# A nanobody against the β-strands of Cas2

Cas2 is a bacterial CRISPR-associated endoribonuclease, best known for helping Cas1 add new spacers to CRISPR arrays. The site considered here is made mostly of β-strands, which offer hydrophobic side chains alongside polar and charged ones, plus a few loop residues.

The target sequence is: MYCILVYDISDKRVAKVLKHCRQFLNWIQNSVFEGELTEAKIEEMLIGIKKIIKKEEDSVILFSMQSNKYLKKEILGVEKSQLISNYI

The binder is a 121-residue nanobody that starts as: QVQLQESGGGLVQAGGSLRLSCAASGRTFSIVMMGWFRQAPGTEREFVAAILVDSGLTYYADSVKGRFTISIDKAKNTVYLQMNSLKPEDTAVYYCAATTWGAGGGSFDYWGQGTQVTVSS

Computed backbone of the complex, before any changes:
Amino acid sequence: MYCILVYDISDKRVAKVLKHCRQFLNWIQNSVFEGELTEAKIEEMLIGIKKIIKKEEDSVILFSMQSNKYLKKEILGVEKSQLISNYI
Amino acid sequence: QVQLQESGGGLVQAGGSLRLSCAASGRTFSIVMMGWFRQAPGTEREFVAAILVDSGLTYYADSVKGRFTISIDKAKNTVYLQMNSLKPEDTAVYYCAATTWGAGGGSFDYWGQGTQVTVSS
């Protein structure tokens, strides 16, 4: 599954998130990681991100392309609301 | 709080070209990604192409790589889809979509009304 991770994270926590995400994806530029991951590795990466971020301040969006027809979107760190997961 | 309007659809012969436009209005400063999806009758809506607004990085479904090009004019908040070497299989309604950061969190549920593309042999 090809993944695109986009984030807006506080300076207090961004270094830890970057160190974590580099284990899974390639850093492309500021606020963007991408690369190929299995569903299991995606879950592992997201669990680690959730432990670092502060959901009231930080935002992370993961886009996943399954095959060449479907774009799945997952959102972490939404303020005052729940995690939203959508298949597109 | 984001409105999307597609244009540029129509009838074209196989092998031809067509350019779609999607103008965004409203709270456009929060848009993270814009893209195109398509749906033929009796099928599920499928991903076509997307562009990250800030970086300009682009992503394509395998079925359109090399034939379609997505681009953005940030000054106009408008995304384009240049479609070349069109095939009858590209016949569908094309929808523009946007994802925002949002004050209440991110969402991927801003959609245009769609524009019909018909490719005849």

Numbering runs sequentially along each chain, without an antibody scheme. All structures and binding effects here are computed, not measured.

At the start, the nanobody's CDR1 loop touches target F63, and CDR2 covers target I4, V6, I28, Q29, V32 and E34. CDR3 reaches target V6 through D8, S59, I61, F63 and K73, among others, while the framework meets the stretch around target K69. A script chooses the mutations, and each mutant is built on and compared with the working design, the best one so far.

## The three loops and their neighbors on Cas2

The first mutant combines M33F in CDR1 with G104A in CDR3. Binder M33 rests on target F63, and the G104 backbone hydrogen-bonds to target S81. With both mutations, the binder is predicted to bind less tightly. No reliable pose emerges to explain why, and the starting sequence remains the working design.

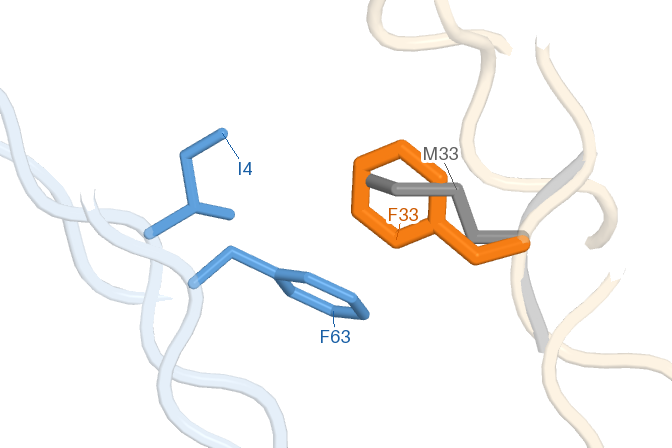
M33F is laid onto the earlier pose near target I4 and F63, with the old side chain gray, the new one orange and target residues blue. Here and below, any dashes link polar atoms that lie close in one sampled model; the discussion ignores those that don't recur across predictions.

Next come L57I and G104E. Binder L57, in CDR2, lies against target I28 and Q29, while G104 has its bond to target S81. The pair is predicted to lower affinity. I57 keeps both neighbors and adds target V32, but E104 only grazes target K73 and I75. Losing the backbone bond may outweigh the extra packing.

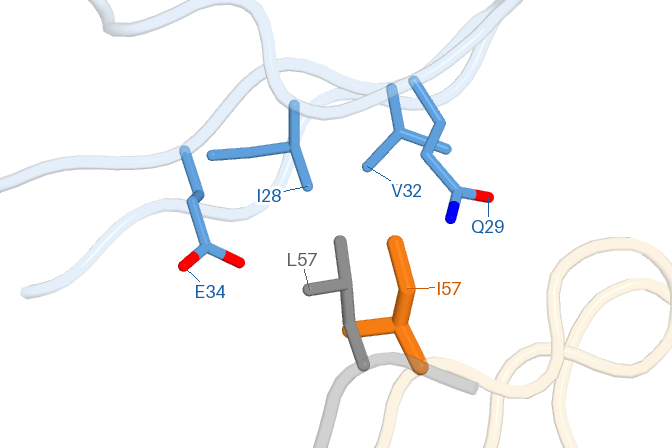
L57I is shown with target I28, Q29, V32 and E34.

L57F puts a ring at the position beside target I28 and Q29, and A103L enlarges a CDR3 residue that skims target E79. Carrying both, the binder is expected to bind more weakly than the working design. Added bulk could be responsible, but the pose is too uncertain to tell.

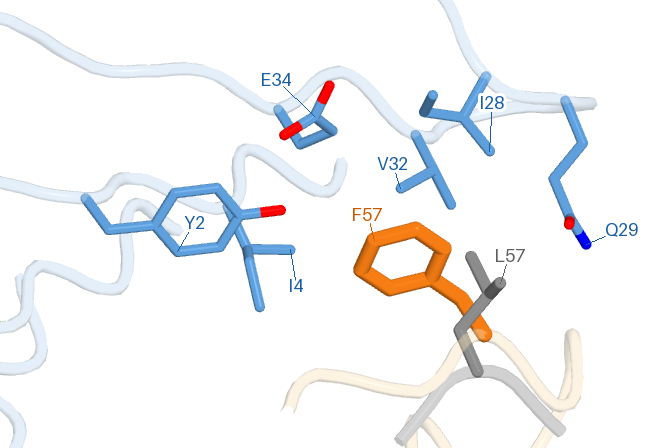
L57F appears among target Y2, I4, I28, Q29, V32 and E34.

L52M changes a CDR2 residue lying on target V6 and V32, and S107T a CDR3 residue whose backbone bonds to target K73. With these, the modelled binder holds less tightly. M52 keeps only target V6, and T107 trades the bond for contact with target L71. Binder V32 gains target V6 and binder W101 gains target K80, apparently without making up the losses.

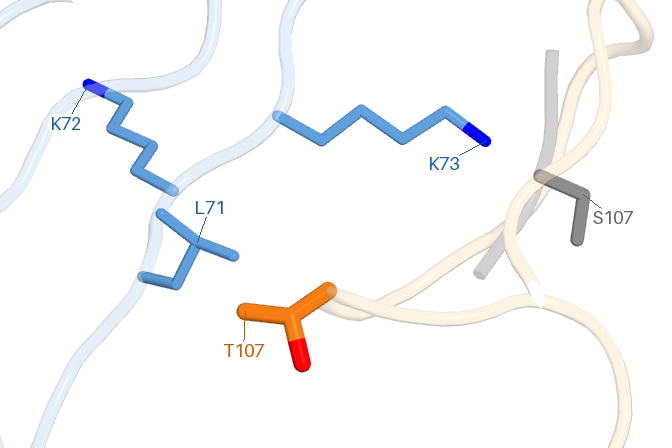
S107T is shown near target L71, K72 and K73, with the old binder laid onto the new pose.

L57N makes the neighbor of target I28 and Q29 polar, while A103G removes a methyl group near target E79. This mutant is predicted to roughly preserve affinity, and the working design stays. N57 hydrogen-bonds to target E34, G103 brushes target I75 and S81, and binder V32 picks up target V6. The new contacts may offset the lost leucine packing.

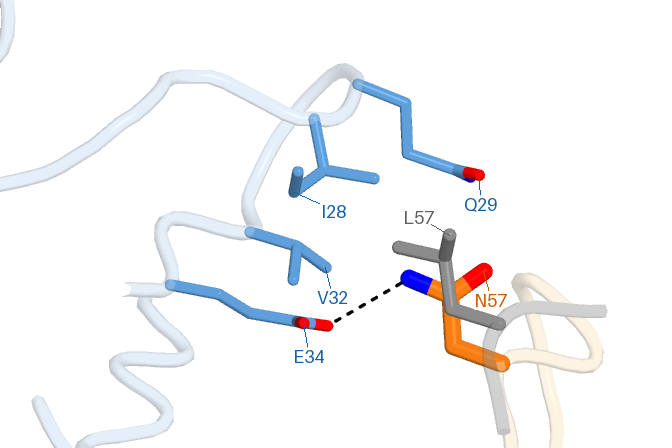
L57N is drawn beside target I28, Q29, V32 and E34.

## CDR3 and the surface around target F63

T99I alters a CDR3 residue seated against target F63 and K73, and A103N alters the light contact with target E79. Carrying the pair, the binder is severely impaired in predicted binding and cannot be placed with confidence. One possibility is that isoleucine needs more room than position 99 offers.

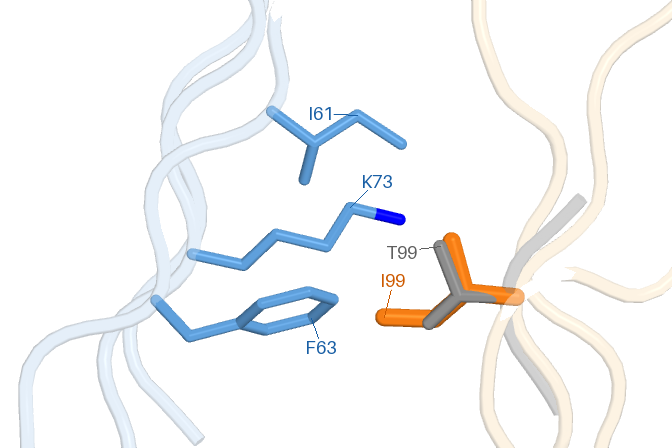
T99I is laid onto the earlier pose beside target I61, F63 and K73.

T99Y brings an aromatic ring to the same seat on target F63 and K73, together with G106Y, where glycine only just reaches target K73. With two new tyrosines, the binder is predicted to bind far less tightly. There is no dependable pose, though crowding is again plausible.

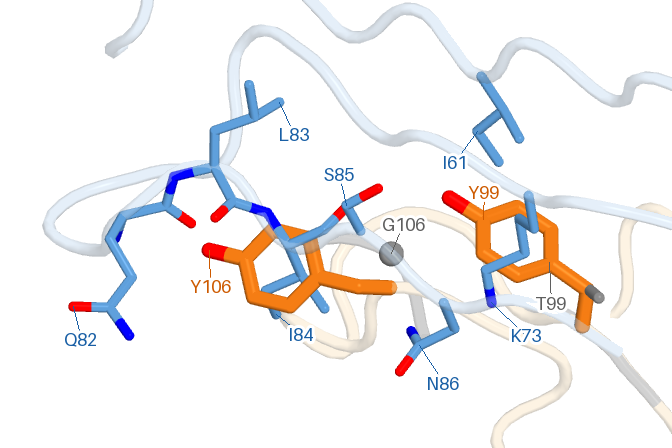
G106Y and T99Y are laid onto the earlier pose near target I61, K73 and Q82 through N86.

L57I returns beside target I28 and Q29, now with G105R at a CDR3 glycine that has no consistent partner. The combination is computed to lower affinity. I57 retains leucine's contacts, and R105 merely skirts target K73, I75 and E79. The contacts do not explain the decline.

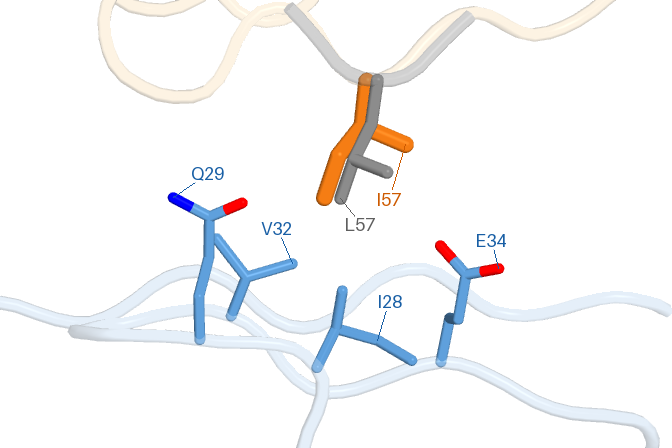
L57I is seen against target I28, Q29, V32 and E34.

W101R replaces a CDR3 tryptophan spread across target V6, Y7, D8, S59 and I61, and G106R replaces the glycine near target K73. Carrying both arginines, the binder is expected to bind far more weakly, and its placement is unresolved. Arginine probably cannot reproduce the broad packing of the indole ring, and a positive charge near target K73 may add repulsion.

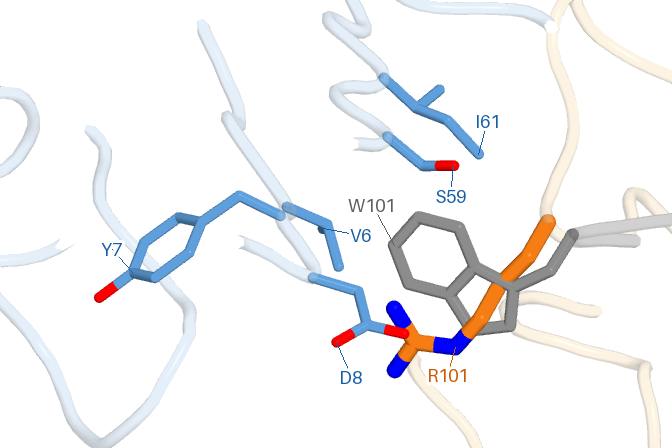
W101R is laid onto the earlier pose among target V6, Y7, D8, S59 and I61.

T99A trims the side chain on target F63 and K73, and A103G trims the one near target E79. With these mutations, the binder is predicted to bind more tightly, and it becomes the working design. A99 still meets target F63, G103 lightly touches target K73, I75 and E79, and binder V32 now lies against target V6 and F63. A smaller residue at 99 may let CDR1 settle closer, although neither mutation is tested alone.

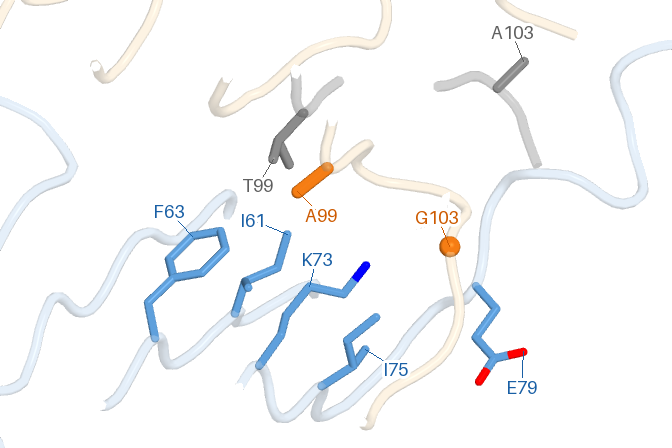
T99A and A103G are shown with target I61, F63, K73, I75 and E79.

## CDR1 and the middle of CDR3

V32W enlarges the binder valine now touching target V6 and F63, while G102Y replaces a glycine that skims target E79, K80 and S81. This mutant is predicted to lower affinity sharply, with no trustworthy pose. Either ring might be too large for its place.

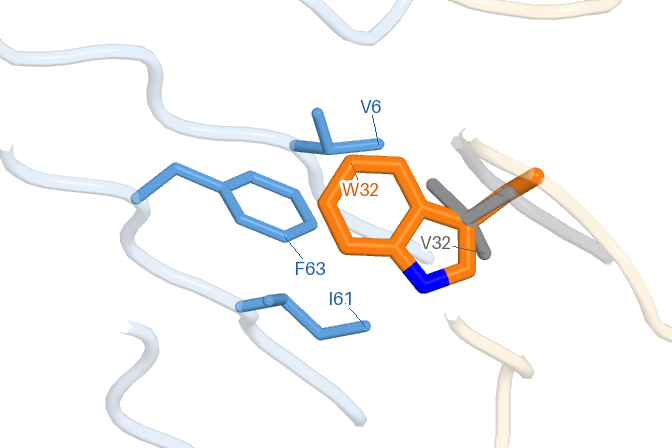
Binder V32W is laid onto the earlier pose near target V6, I61 and F63.

G102L and G105M add hydrophobic side chains where the glycines lightly touch target E79 through S81 and target K73 and I75, respectively. Carrying them, the binder is greatly impaired in modelled binding. Its position is uncertain, but the loop may need glycine's small size or its access to unusual backbone angles.

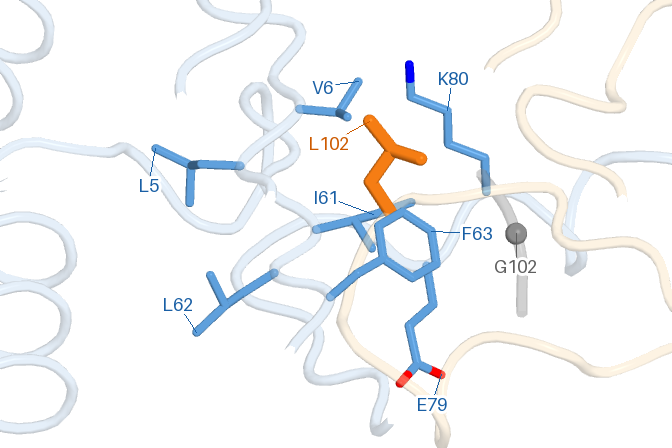
G102L is laid onto the earlier pose near target V6, I61, F63, E79 and K80.

## CDR2 and its partners around target Q29 and E34

S55D and Y59S both fall in CDR2. Binder S55 grazes target Q29, while Y59 lies against target I4, E34 and M65 and hydrogen-bonds to that glutamate. With the pair, the binder is predicted to bind much less tightly, and no clear pose results. Serine likely cannot cover the tyrosine's footprint, though the new charge could also contribute.

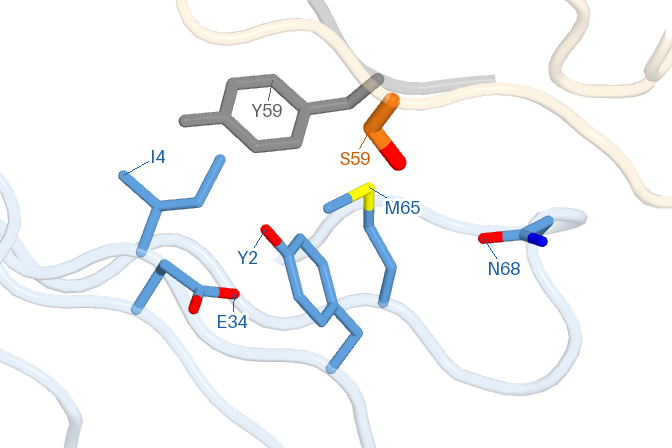
Y59S is shown with target Y2, I4, E34, M65 and N68.

S55V changes the same serine by target Q29, and T100V changes a CDR3 threonine in slight contact with target I61 and K73. This mutant is computed to enhance affinity, and both mutations join the working design. V55 makes fuller contact with target Q29, V100 just reaches target I61, and binder V32 loses target F63. Valine may suit the nonpolar stem of the glutamine, but the credit cannot be divided between the mutations.

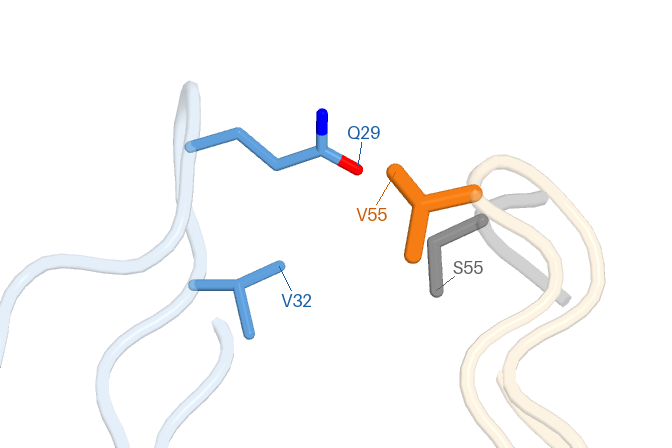
S55V is drawn beside target Q29 and V32.

L57M replaces a leucine now resting on target I28, and F108Y adds a hydroxyl to a CDR3 ring lying on target F63 and L71. Carrying both, the binder falls behind the working design in predicted binding. M57 keeps target I28, but Y108 retains only target L71, and binder Y59 loses its packing against target E34. The hydroxyl may be unwelcome on this hydrophobic patch.

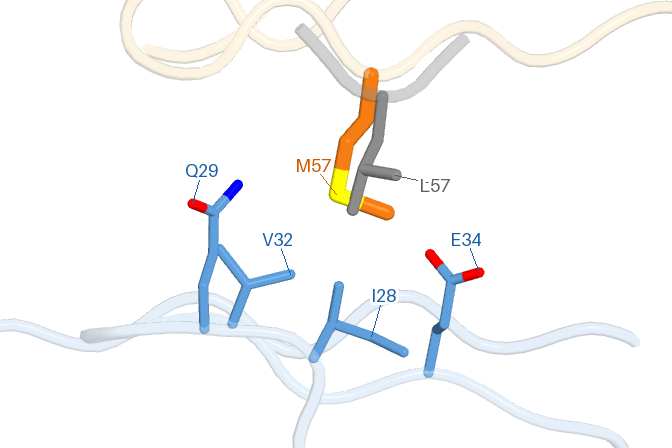
L57M appears with target I28, Q29, V32 and E34.

## CDR3 along target L71 to Q82

G102R and G103K introduce two positive charges. In the working design, G102 forms a backbone-to-backbone hydrogen bond with target K80, and G103 brushes target I75, E79 and K80. With these mutations, the binder is expected to bind far less tightly. R102 leans on target E79 without the bond, and K103 stays peripheral. Binder V32 trades target I61 for F63, and a backbone bond to target K73 passes from binder G104 to V100. The long side chains seem to rearrange the loop.

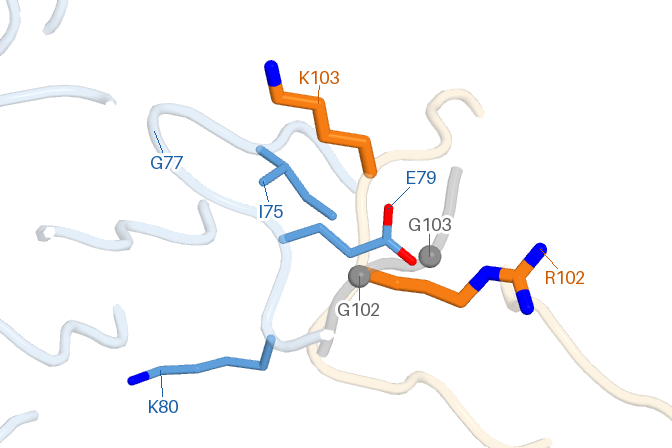
G103K and G102R are shown near target I75, G77, E79 and K80, with the old binder laid onto the new pose.

G102F and G104L replace glycines whose backbones bond to target K80 and K73, respectively. The pair is predicted to reduce affinity. L104 keeps its bond and adds contact with target Q82, whereas F102 loses its bond and only grazes that glutamine. This suggests a cost at position 102.

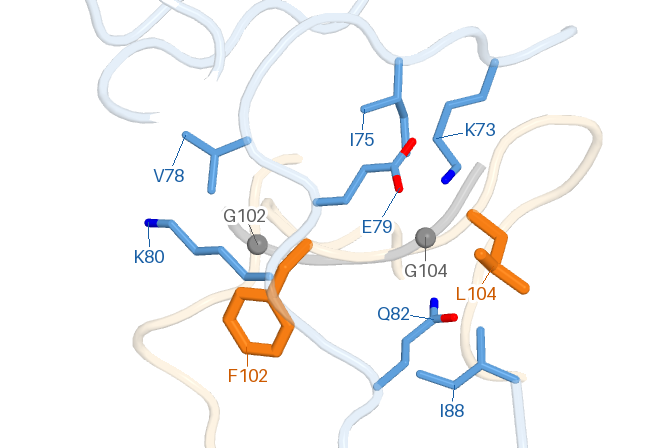
G104L and G102F are drawn with target residues including K73, E79, K80 and Q82.

W101Y shrinks the ring covering target V6, Y7, D8, S59 and I61, while G102W replaces the glycine bonded to target K80. Carrying both, the binder is heavily impaired in computed binding. Y101 meets only target D8, and W102 only target S59. A tryptophan one position along apparently cannot restore the original packing.

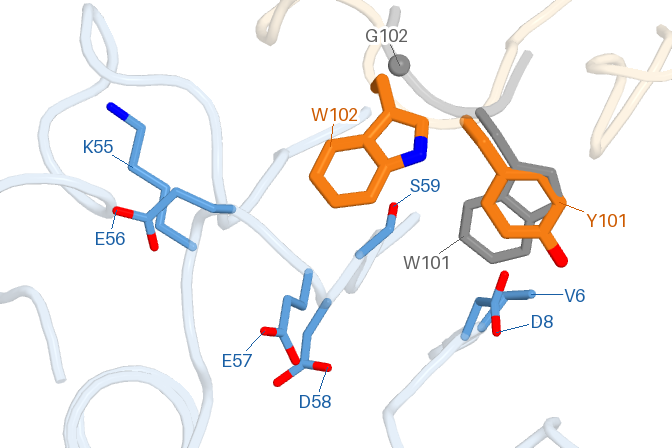
W101Y and G102W are shown with target V6, D8 and K55 through S59.

S107T and F108M change adjacent residues: S107 bonds through its backbone to target K73, and F108 sits on target F63 and L71. With this pair, the binder is predicted to bind more tightly, and both are kept. T107 preserves the bond, M108 only lightly touches target F63, L71 and K73, and binder framework residue D62 gains a hydrogen bond to target N68. The local contacts do not explain the gain, though a small shift of the whole nanobody might. S107T also appeared in a losing mutant with L52M, so it cannot simply be credited.

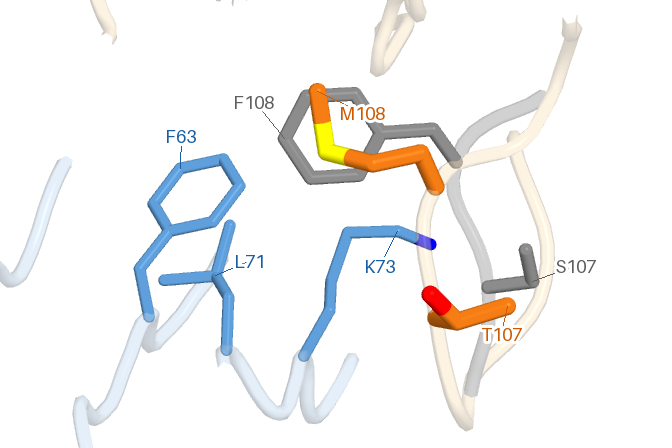
F108M and S107T are drawn beside target F63, L71 and K73.

## The whole interface

That last mutant is the best design overall, carrying S55V, T99A, T100V, A103G, S107T and F108M. Its predicted binding is far better than the starting design's, and its interface is modelled with confidence.

Its sequence is: QVQLQESGGGLVQAGGSLRLSCAASGRTFSIVMMGWFRQAPGTEREFVAAILVDVGLTYYADSVKGRFTISIDKAKNTVYLQMNSLKPEDTAVYYCAAAVWGGGGGTMDYWGQGTQVTVSS

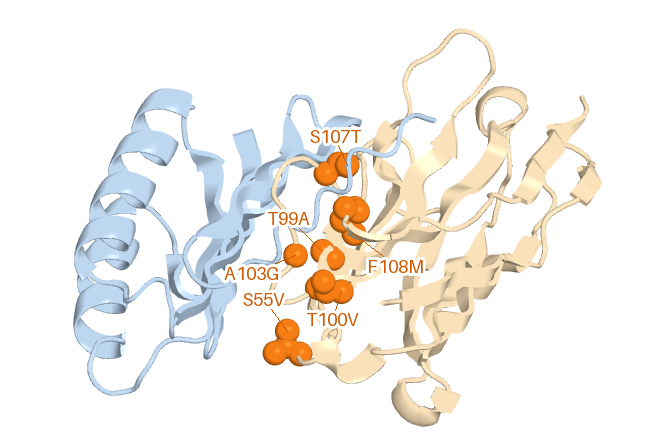
The final complex shows the target in pale blue and the binder in pale orange, with side chains that differ from the start as orange spheres.

The predictions favor a hydrophobic cover over the Cas2 strands. Binder W101 spans target V6 through D8, S59 and I61, and binder Y59 combines ring packing with a hydrogen bond to target E34. Binder V32, M33, L52 and V55 add medium-sized nonpolar side chains. The framework takes part too, with F37 on target L71, F47 on target M65, E46 on target K69 and D62 bonded to target N68.

In CDR3, they favor a small residue at 99 and glycines from 102 through 106. Here the backbone does much of the work: G102 bonds to target K80, and G104, G106 and T107 bond to target K73, which also forms a salt bridge with binder D109. Position 108 appears to suit a nonpolar side chain, which need not be aromatic.

Because the mutations come in pairs, lessons about single positions remain inferences. Within that limit, the predictions argue against replacing binder W101 or Y59, putting bulky residues at binder positions 32 or 99, and loading the glycine stretch with large or charged side chains.